Biochemist: The target is the bacterial CRISPR system Cms protein Csm2: MSEKITSIQFWADREKRIPDPTIFWTKAEKLSEILASQGKANQRTQIRKFYDEVLRLDQDAKRLPDNQWPHILARLNLLIPKAVYAQGRDNLVSPDFVDFIKASVNQVQTKEDLAVFATLFEAFMGFYRRDKK

The starting nanobody, numbered sequentially, is: EVQLVESGGGLVQAGESLRLSCAASGSISDFRSPGWYRQPPGKQREGVAAIVLGDIPVYAESVKGRFAISKANAKNTVYLQMNSLRPEDTAVYYCKVYYRGGMYWGQGTQVTVSS

Predicted structure:
């Protein structure tokens, strides 16, 4: 597991709702550079499937009653085996992308954690292939 | 398509204030993490401030306590209030938003702070 990917921490202070601001610009941009450099793996269409699900889960967490959170969390945890499967199937995603999904999903305990994850993923998607010429 | 137009830049003396505005073509409530970046002369572009999680301002350490980001959804506008300006704050300031997995930038507005 890459040290740069495992160093992405959602909160500077969880209790005070203070996110680590570097994950939304510096670390998101670095993640994008790493994943874009990995040959044929991590095509935008493959990565977007995971992003769209995270965004949908974040929207559901905000809309649905609190008793639905365990179901939302279960759906989120399914992204790990989906990423592993995509890696095993012709390296559609890279091991570093799998590590990003694992490290991120493992930080989600609450609806606010999911909101941070969705925001991080949005920032990452925004930088992804940003050096297009 | 998202269009962003910055305004409010200019030449000021150290210690003075400026307020930047960024007018957006879509509803600002649909945008994730609206914010500001800057590019100082001869340096790479760097993050300055953003509103995350719908309502939480985050700041670069170099501007914390001096700059304040806000938004007015009814006006589709994001603001950056810059107080106690220093020559080091001299840069082109860019508005940035994320929308549906895309990142969108304005044209930039120059801020120059003389000593």
């Amino acid at each position: 597991m890459s040290e740069k990917i495992t160093s992405i921490q959602f909160w500077a202070d969880r209790e005070k709702r203070i996110p680590d601001p570097t994950i939304f610009w510096t670390k998101a941009e670095k993640l994008s550079e790493i994943l874009a450099s990995q040959g044929k793996a991590n095509q935008r269409t493959q990565i977007r499937k995971f992003y769209d699900e995270v965004l949908r889960l974040d929207q559901d967490a905000k809309r649905l009653p609190d008793n639905q959170w365990p179901h939302i969390l279960a759906r989120l945890n399914l992204l790990i085996p989906k990423a592993v499967y995509a890696q095993g199937r012709d390296n559609l995603v890279s091991p570093d992308f799998v590590d990003f999904i694992k490290a991120s999903v493992n930080q989600v305990q609450t609806k606010e954690d999911l909101a941070v994850f969705a925001t991080l993923f949005e920032a990452f998607m925004g930088f992804y292939r940003r050096d297009k010429k | 398509e998202v269009q962003l137009v910055e305004s409010g830049g200019g030449l000021v003396q150290a210690g003075e204030s400026l307020r930047l505005s960024c007018a957006a073509s879509g509803s600002i409530s649909d945008f994730r993490s609206p914010g500001w970046y800057r590019q100082p002369p001869g340096k790479q572009r760097e993050g300055v401030a953003a509103i995350v999680l719908g309502d939480i301002p985050v700041y670069a350490e170099s501007v914390k306590g001096r700059f304040a980001i806000s938004k007015a959804n009814a006006k589709n506008t994001v603001y950056l209030q810059m107080n106690s300006l220093r020559p080091e704050d001299t840069a082109v300031y860019y508005c940035k938003v994320y929308y549906r997995g895309g990142m969108y930038w304005g044209q930039g507005t120059q801020v120059t702070v003389s000593s």

Structural biologist: All structures and changes in binding here are computed, not measured.

Biochemist: Judge the binder mutant R32K with Y59W. R32 forms salt bridges with target D58 and E122 and hydrogen-bonds to T119; Y59 grazes target P21 and W25. Does predicted binding drop?

Structural biologist: Yes, it drops. K32 only brushes E122, and W59 only P21. Lysine keeps the charge but probably cannot span several partners as arginine's branched tip does.

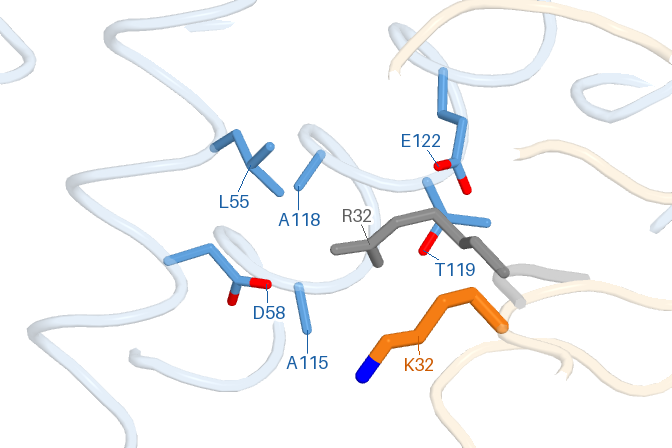
R32K near target D58, T119 and E122, with the old side chain gray, the new orange and target residues blue. In every panel, a dashed line is a polar contact in that particular model; the text goes by what most predictions agree on, which may be fewer bonds.

Biochemist: I56 lies against target R17 and P19, and G101's backbone bonds to target E122. Would I56V with G101S make binding worse or better?

Structural biologist: Worse, by prediction. V56 loses P19, while S101 trades E122 for target R48 and Y51. Serine may disturb a CDR3 backbone shape that glycine allows.

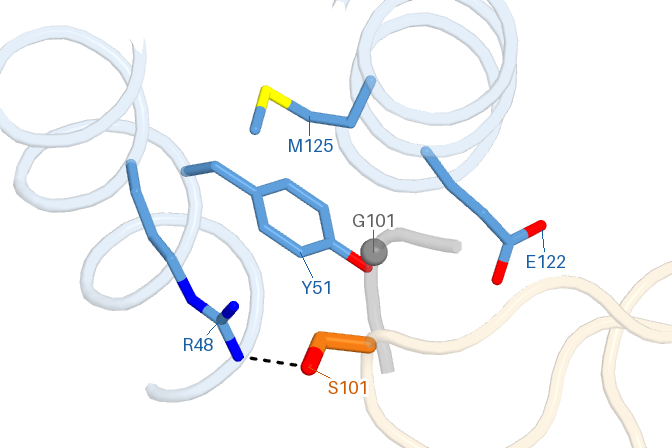
G101S beside target R48, Y51 and E122.

Biochemist: Y98 rests on target E122 and A123, and G101 bonds to E122. True or false: Y98R with G101Y binds less well than the baseline.

Structural biologist: True, far less well in the prediction. R98 pairs with E122 and Y101 reaches target L55, R56 and Q59, but the binder shifts and loses contacts elsewhere. Tyrosine's bulk may displace the loop.

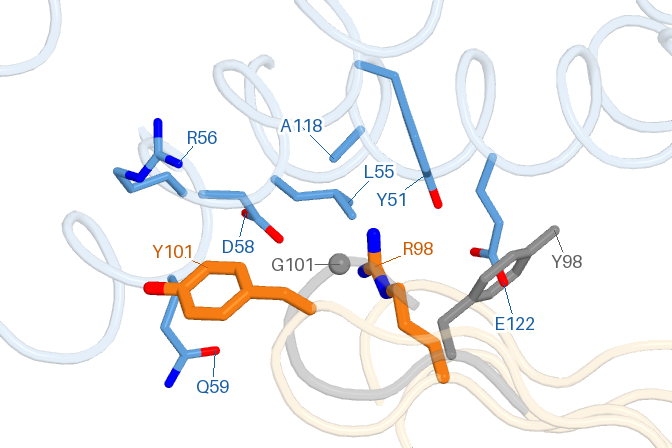
Y98R and G101Y near target L55, Q59 and E122, with the old binder overlaid on the new pose.

Biochemist: V52 touches target F24 and T119, and I56 touches R17 and P19. Could V52L with I56V boost affinity?

Structural biologist: No, predicted binding stays about level, so the baseline stands. L52 covers P19 and F24, and V56 keeps P19. This patch seems to tolerate reshuffled hydrophobic contacts.

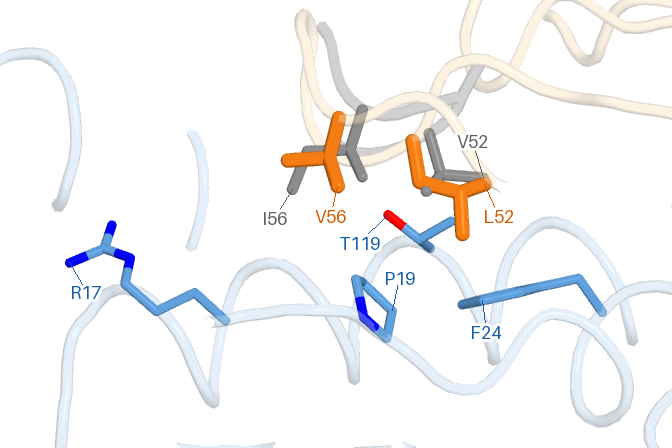
V52L and I56V beside target R17, P19 and F24.

Biochemist: Y98 sits on target E122 and A123, and R100's backbone bonds to target R48. Would Y98L with R100G bind less well?

Structural biologist: No, it is predicted to bind better and becomes the baseline. L98 keeps both contacts, G100 keeps R48, and the backbones of G100 and Y99 gain bonds to E122. Smaller residues may let the loop settle closer, though neither edit is isolated.

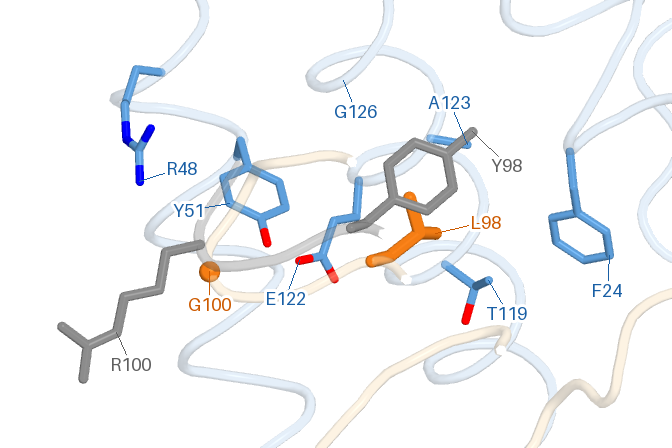
Y98L and R100G near target R48, E122 and A123.

Biochemist: D55 forms a salt bridge with target R17, and Y99's backbone bonds to target E122. Is D55N with Y99L bad news?

Structural biologist: Yes, predicted binding weakens. L99 keeps the backbone bond, but neutral N55 has no lasting partner. The lost charge pair may contribute, though leucine could also support the loop less well.

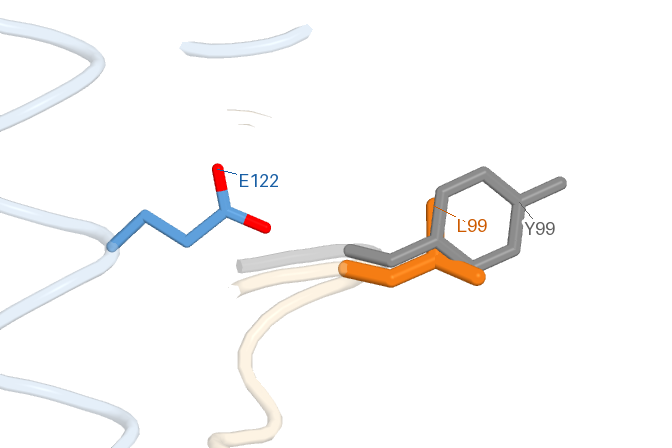
Y99L beside target E122.

Biochemist: Judge L53E with L98K. L53 lies on target A115 and V116, and L98 on target E122 and A123. Does binding drop?

Structural biologist: Yes, predicted binding drops sharply, with no reliable placement on the target. Both edits put charges where leucines cover the surface, and shielding those charges from water is probably costly.

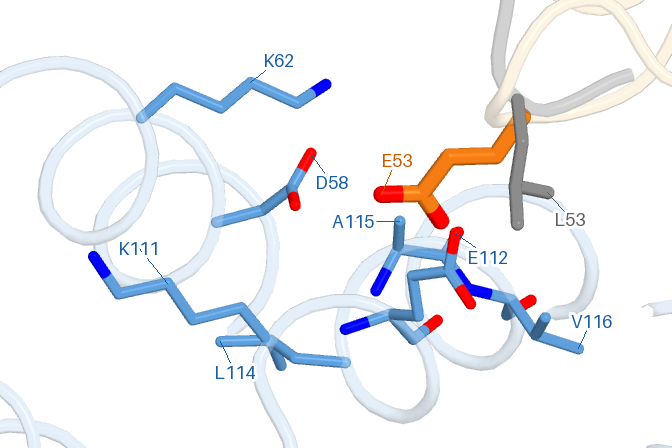
L53E near target A115 and V116, with the mutant overlaid on the earlier pose.

Biochemist: R32 bridges target D58 and E122, and M103 lies across target G126 and F127. Would R32N with M103N be worse or better?

Structural biologist: Worse, as modelled. N32 hydrogen-bonds to E122 but loses both salt bridges; N103 bonds to G126's backbone but leaves F127. Short, neutral amides apparently cannot replace those contacts.

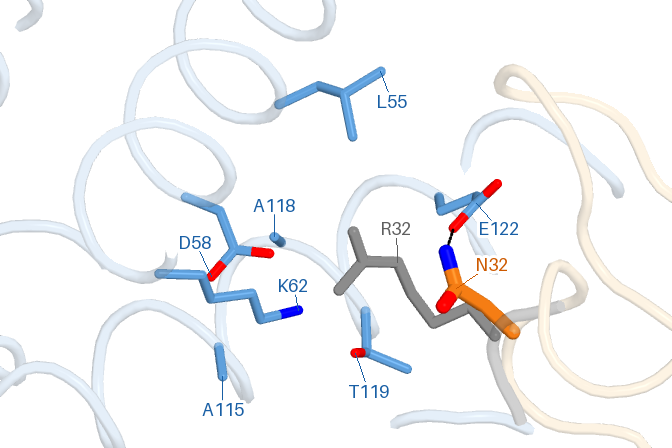
R32N near target D58, T119 and E122.

Biochemist: I56 contacts target R17 and P19, and G102 grazes target E122. True or false: I56T with G102E falls behind the baseline.

Structural biologist: False; predicted binding improves, and both edits carry forward. E102 forms a salt bridge with target R129. That plausibly offsets losses in CDR2, where T56 only skims its partners and binder D55 releases R17.

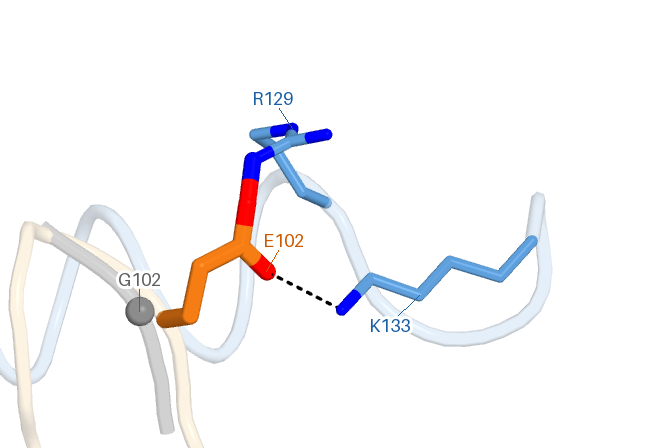
G102E near target R129 and K133.

Biochemist: P57 has no lasting target contact, while M103 covers target G126 and F127. Could P57A with M103G boost binding?

Structural biologist: No, the prediction is weaker binding. A57 makes no steady contact and G103 hardly reaches G126, although binder R45 gains a salt bridge with target E29. Losing methionine's packing or proline's rigidity could matter.

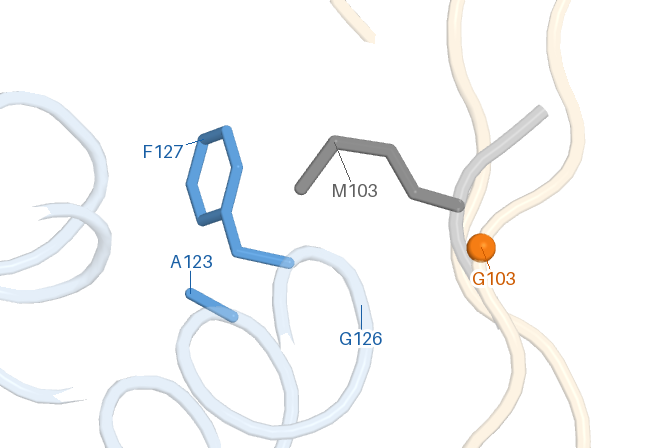
M103G beside target G126 and F127.

Biochemist: V58 rests on target P21, and Y99 now only brushes target E122. Would V58I with Y99L bind less well?

Structural biologist: Yes, less well by prediction. I58 adds target F24 and W25, but binder V52 and L53 lose P19. L99 still brushes E122. Extra bulk may push CDR2 aside, though Y99L is shared with another weaker mutant.

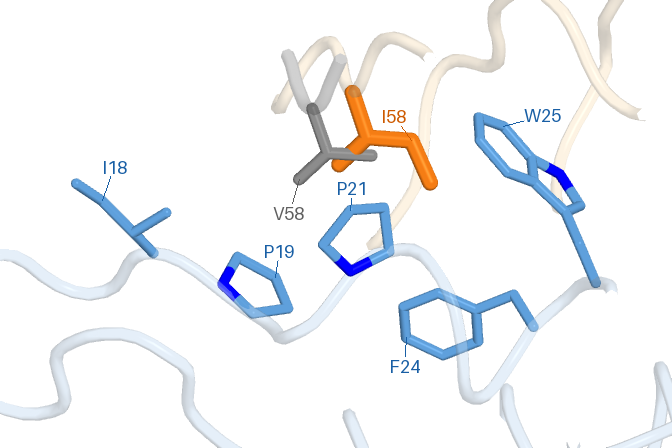
V58I among target P19, P21, F24 and W25.

Biochemist: P34 makes no steady target contact, and M103 lies on target G126 and F127. Is P34V with M103G bad news?

Structural biologist: No, it's good news for predicted binding, and this becomes the baseline. V34 stays off the target, G103 grazes G126, and the R45 bridge to target E29 appears again. Contacts don't explain why M103G fares differently here; valine may act indirectly through CDR1's shape.

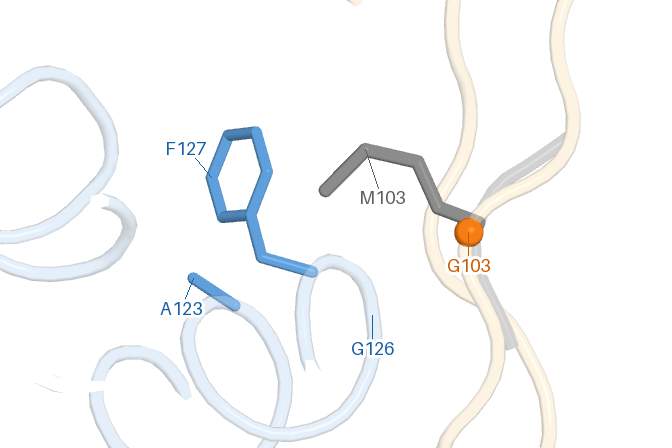
M103G near target A123, G126 and F127.

Biochemist: Judge R32T with L98R. R32 pairs with target D58 and E122, and L98 covers E122 and A123. Does binding drop?

Structural biologist: Yes, predicted binding falls steeply, and no convincing complex emerges. Threonine cannot form the salt bridges, and arginine probably fits poorly in leucine's place, despite the acid nearby.

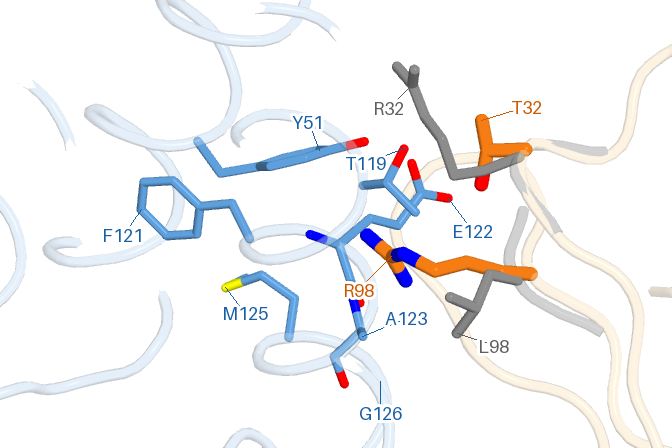
R32T and L98R near target T119, E122 and A123, with the mutant overlaid on the earlier pose.

Biochemist: R32 bridges target D58 and E122, and G100's backbone bonds to target R48 and E122. Would R32E with G100E be worse or better?

Structural biologist: Far worse in the prediction, without a dependable binding position. Both glutamates would face an already acidic patch, so repulsion is a likely cause.

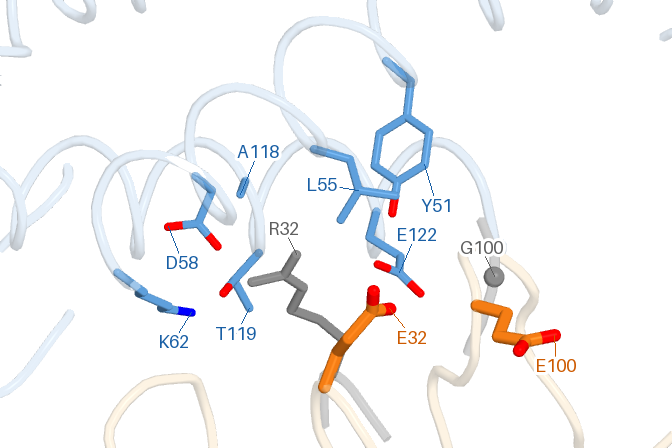
R32E and G100E near target D58 and E122, with the mutant overlaid on the earlier pose.

Biochemist: Y59 skims target P21 and W25, and G100 bonds to target R48 and E122. True or false: Y59L with G100P weakens binding.

Structural biologist: True, the predicted loss is large. L59 keeps its faint contacts, but P100 loses both bonds and leans on target L55. Binder G101 and E102 let go of target R44, their partner in this baseline. Proline, rigid and lacking a backbone NH, probably reshapes the loop.

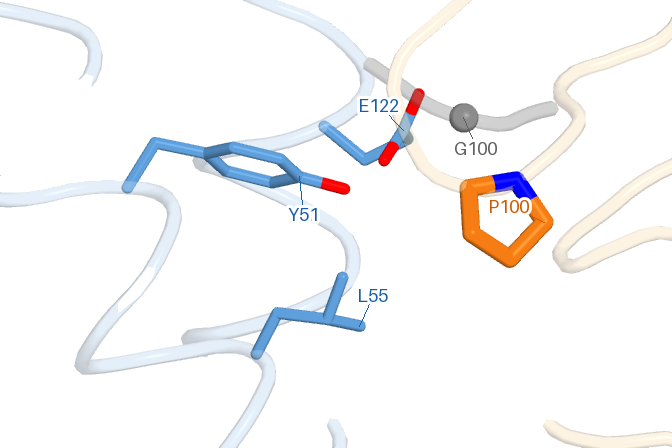
G100P near target Y51, L55 and E122.

Biochemist: R32 pairs with target D58 and E122, and G101's backbone bonds to target R44 and E122. Could R32Y with G101E boost affinity?

Structural biologist: No, predicted affinity falls greatly, and the binder finds no credible position. Tyrosine lacks the positive charge, while glutamate may both crowd the loop and repel E122.

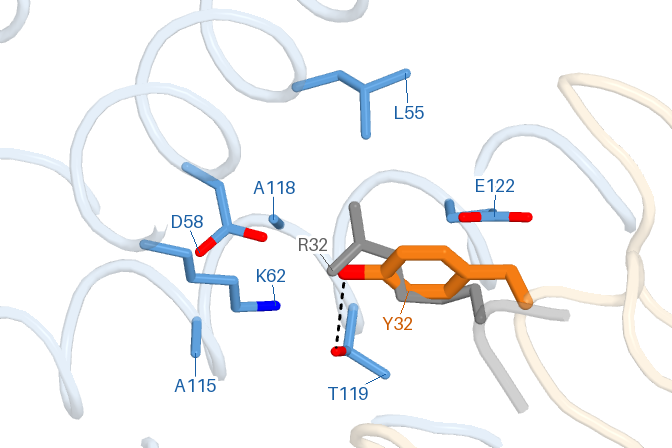
R32Y near target D58, T119 and E122.

Biochemist: Besides its salt bridges, R32 lies against target A118, T119 and E122; L98 rests on E122 and A123. Would R32P with L98D bind less well?

Structural biologist: Yes, far less well, as computed. Both new residues touch only E122. The salt bridges vanish, and aspartate puts a probably repulsive charge beside that acid.

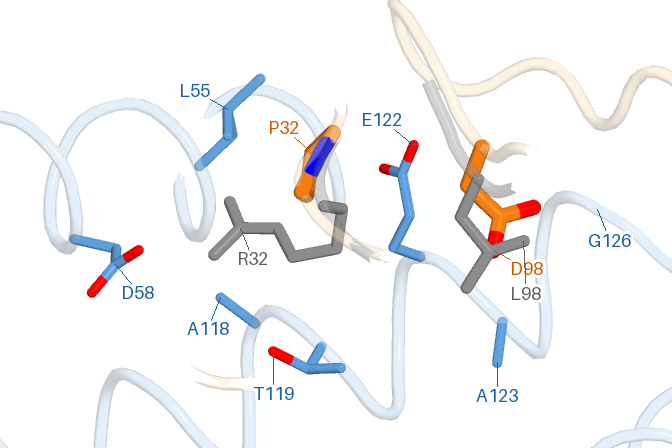
R32P and L98D near target D58, E122 and A123.

Biochemist: Which design is best overall?

Structural biologist: The one carrying P34V, I56T, Y98L, R100G, G102E and M103G, predicted to bind far better than the start: EVQLVESGGGLVQAGESLRLSCAASGSISDFRSVGWYRQPPGKQREGVAAIVLGDTPVYAESVKGRFAISKANAKNTVYLQMNSLRPEDTAVYYCKVLYGGEGYWGQGTQVTVSS

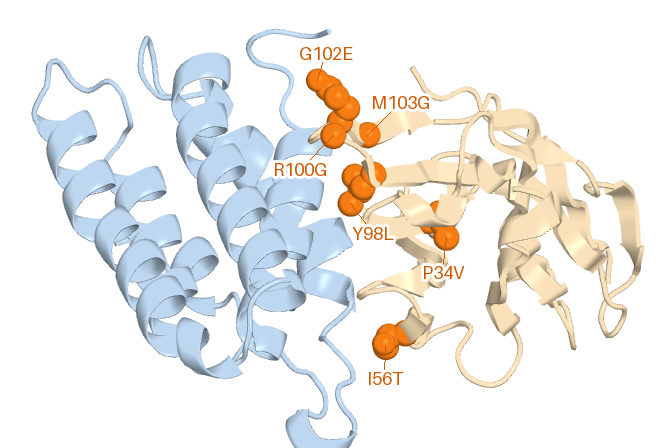
The final complex, with the target pale blue, the binder pale orange and changed side chains as orange spheres.

Biochemist: What does this target want from a binder?

Structural biologist: The predictions favor an interface centered on target E122. Binder R32 bridges it and D58, while the backbone of binder residues 99 to 101 bonds to it, with glycines at 100 and 101 also engaging target R48 and R44. Binder L98 covers E122 and A123.

They also favor hydrophobic cover: binder V52 on target F24 and T119, L53 on W11, P19, A115 and V116, V58 on P21, and Y37 on W25 and F127. Two further salt bridges join binder E102 to target R44 and binder R45 to target E29.

They disfavor replacing binder R32, even with lysine, putting charges at 53 or 98, placing proline or glutamate at 100, and adding side chains at 101. Since the edits come in pairs, each preference is an inference.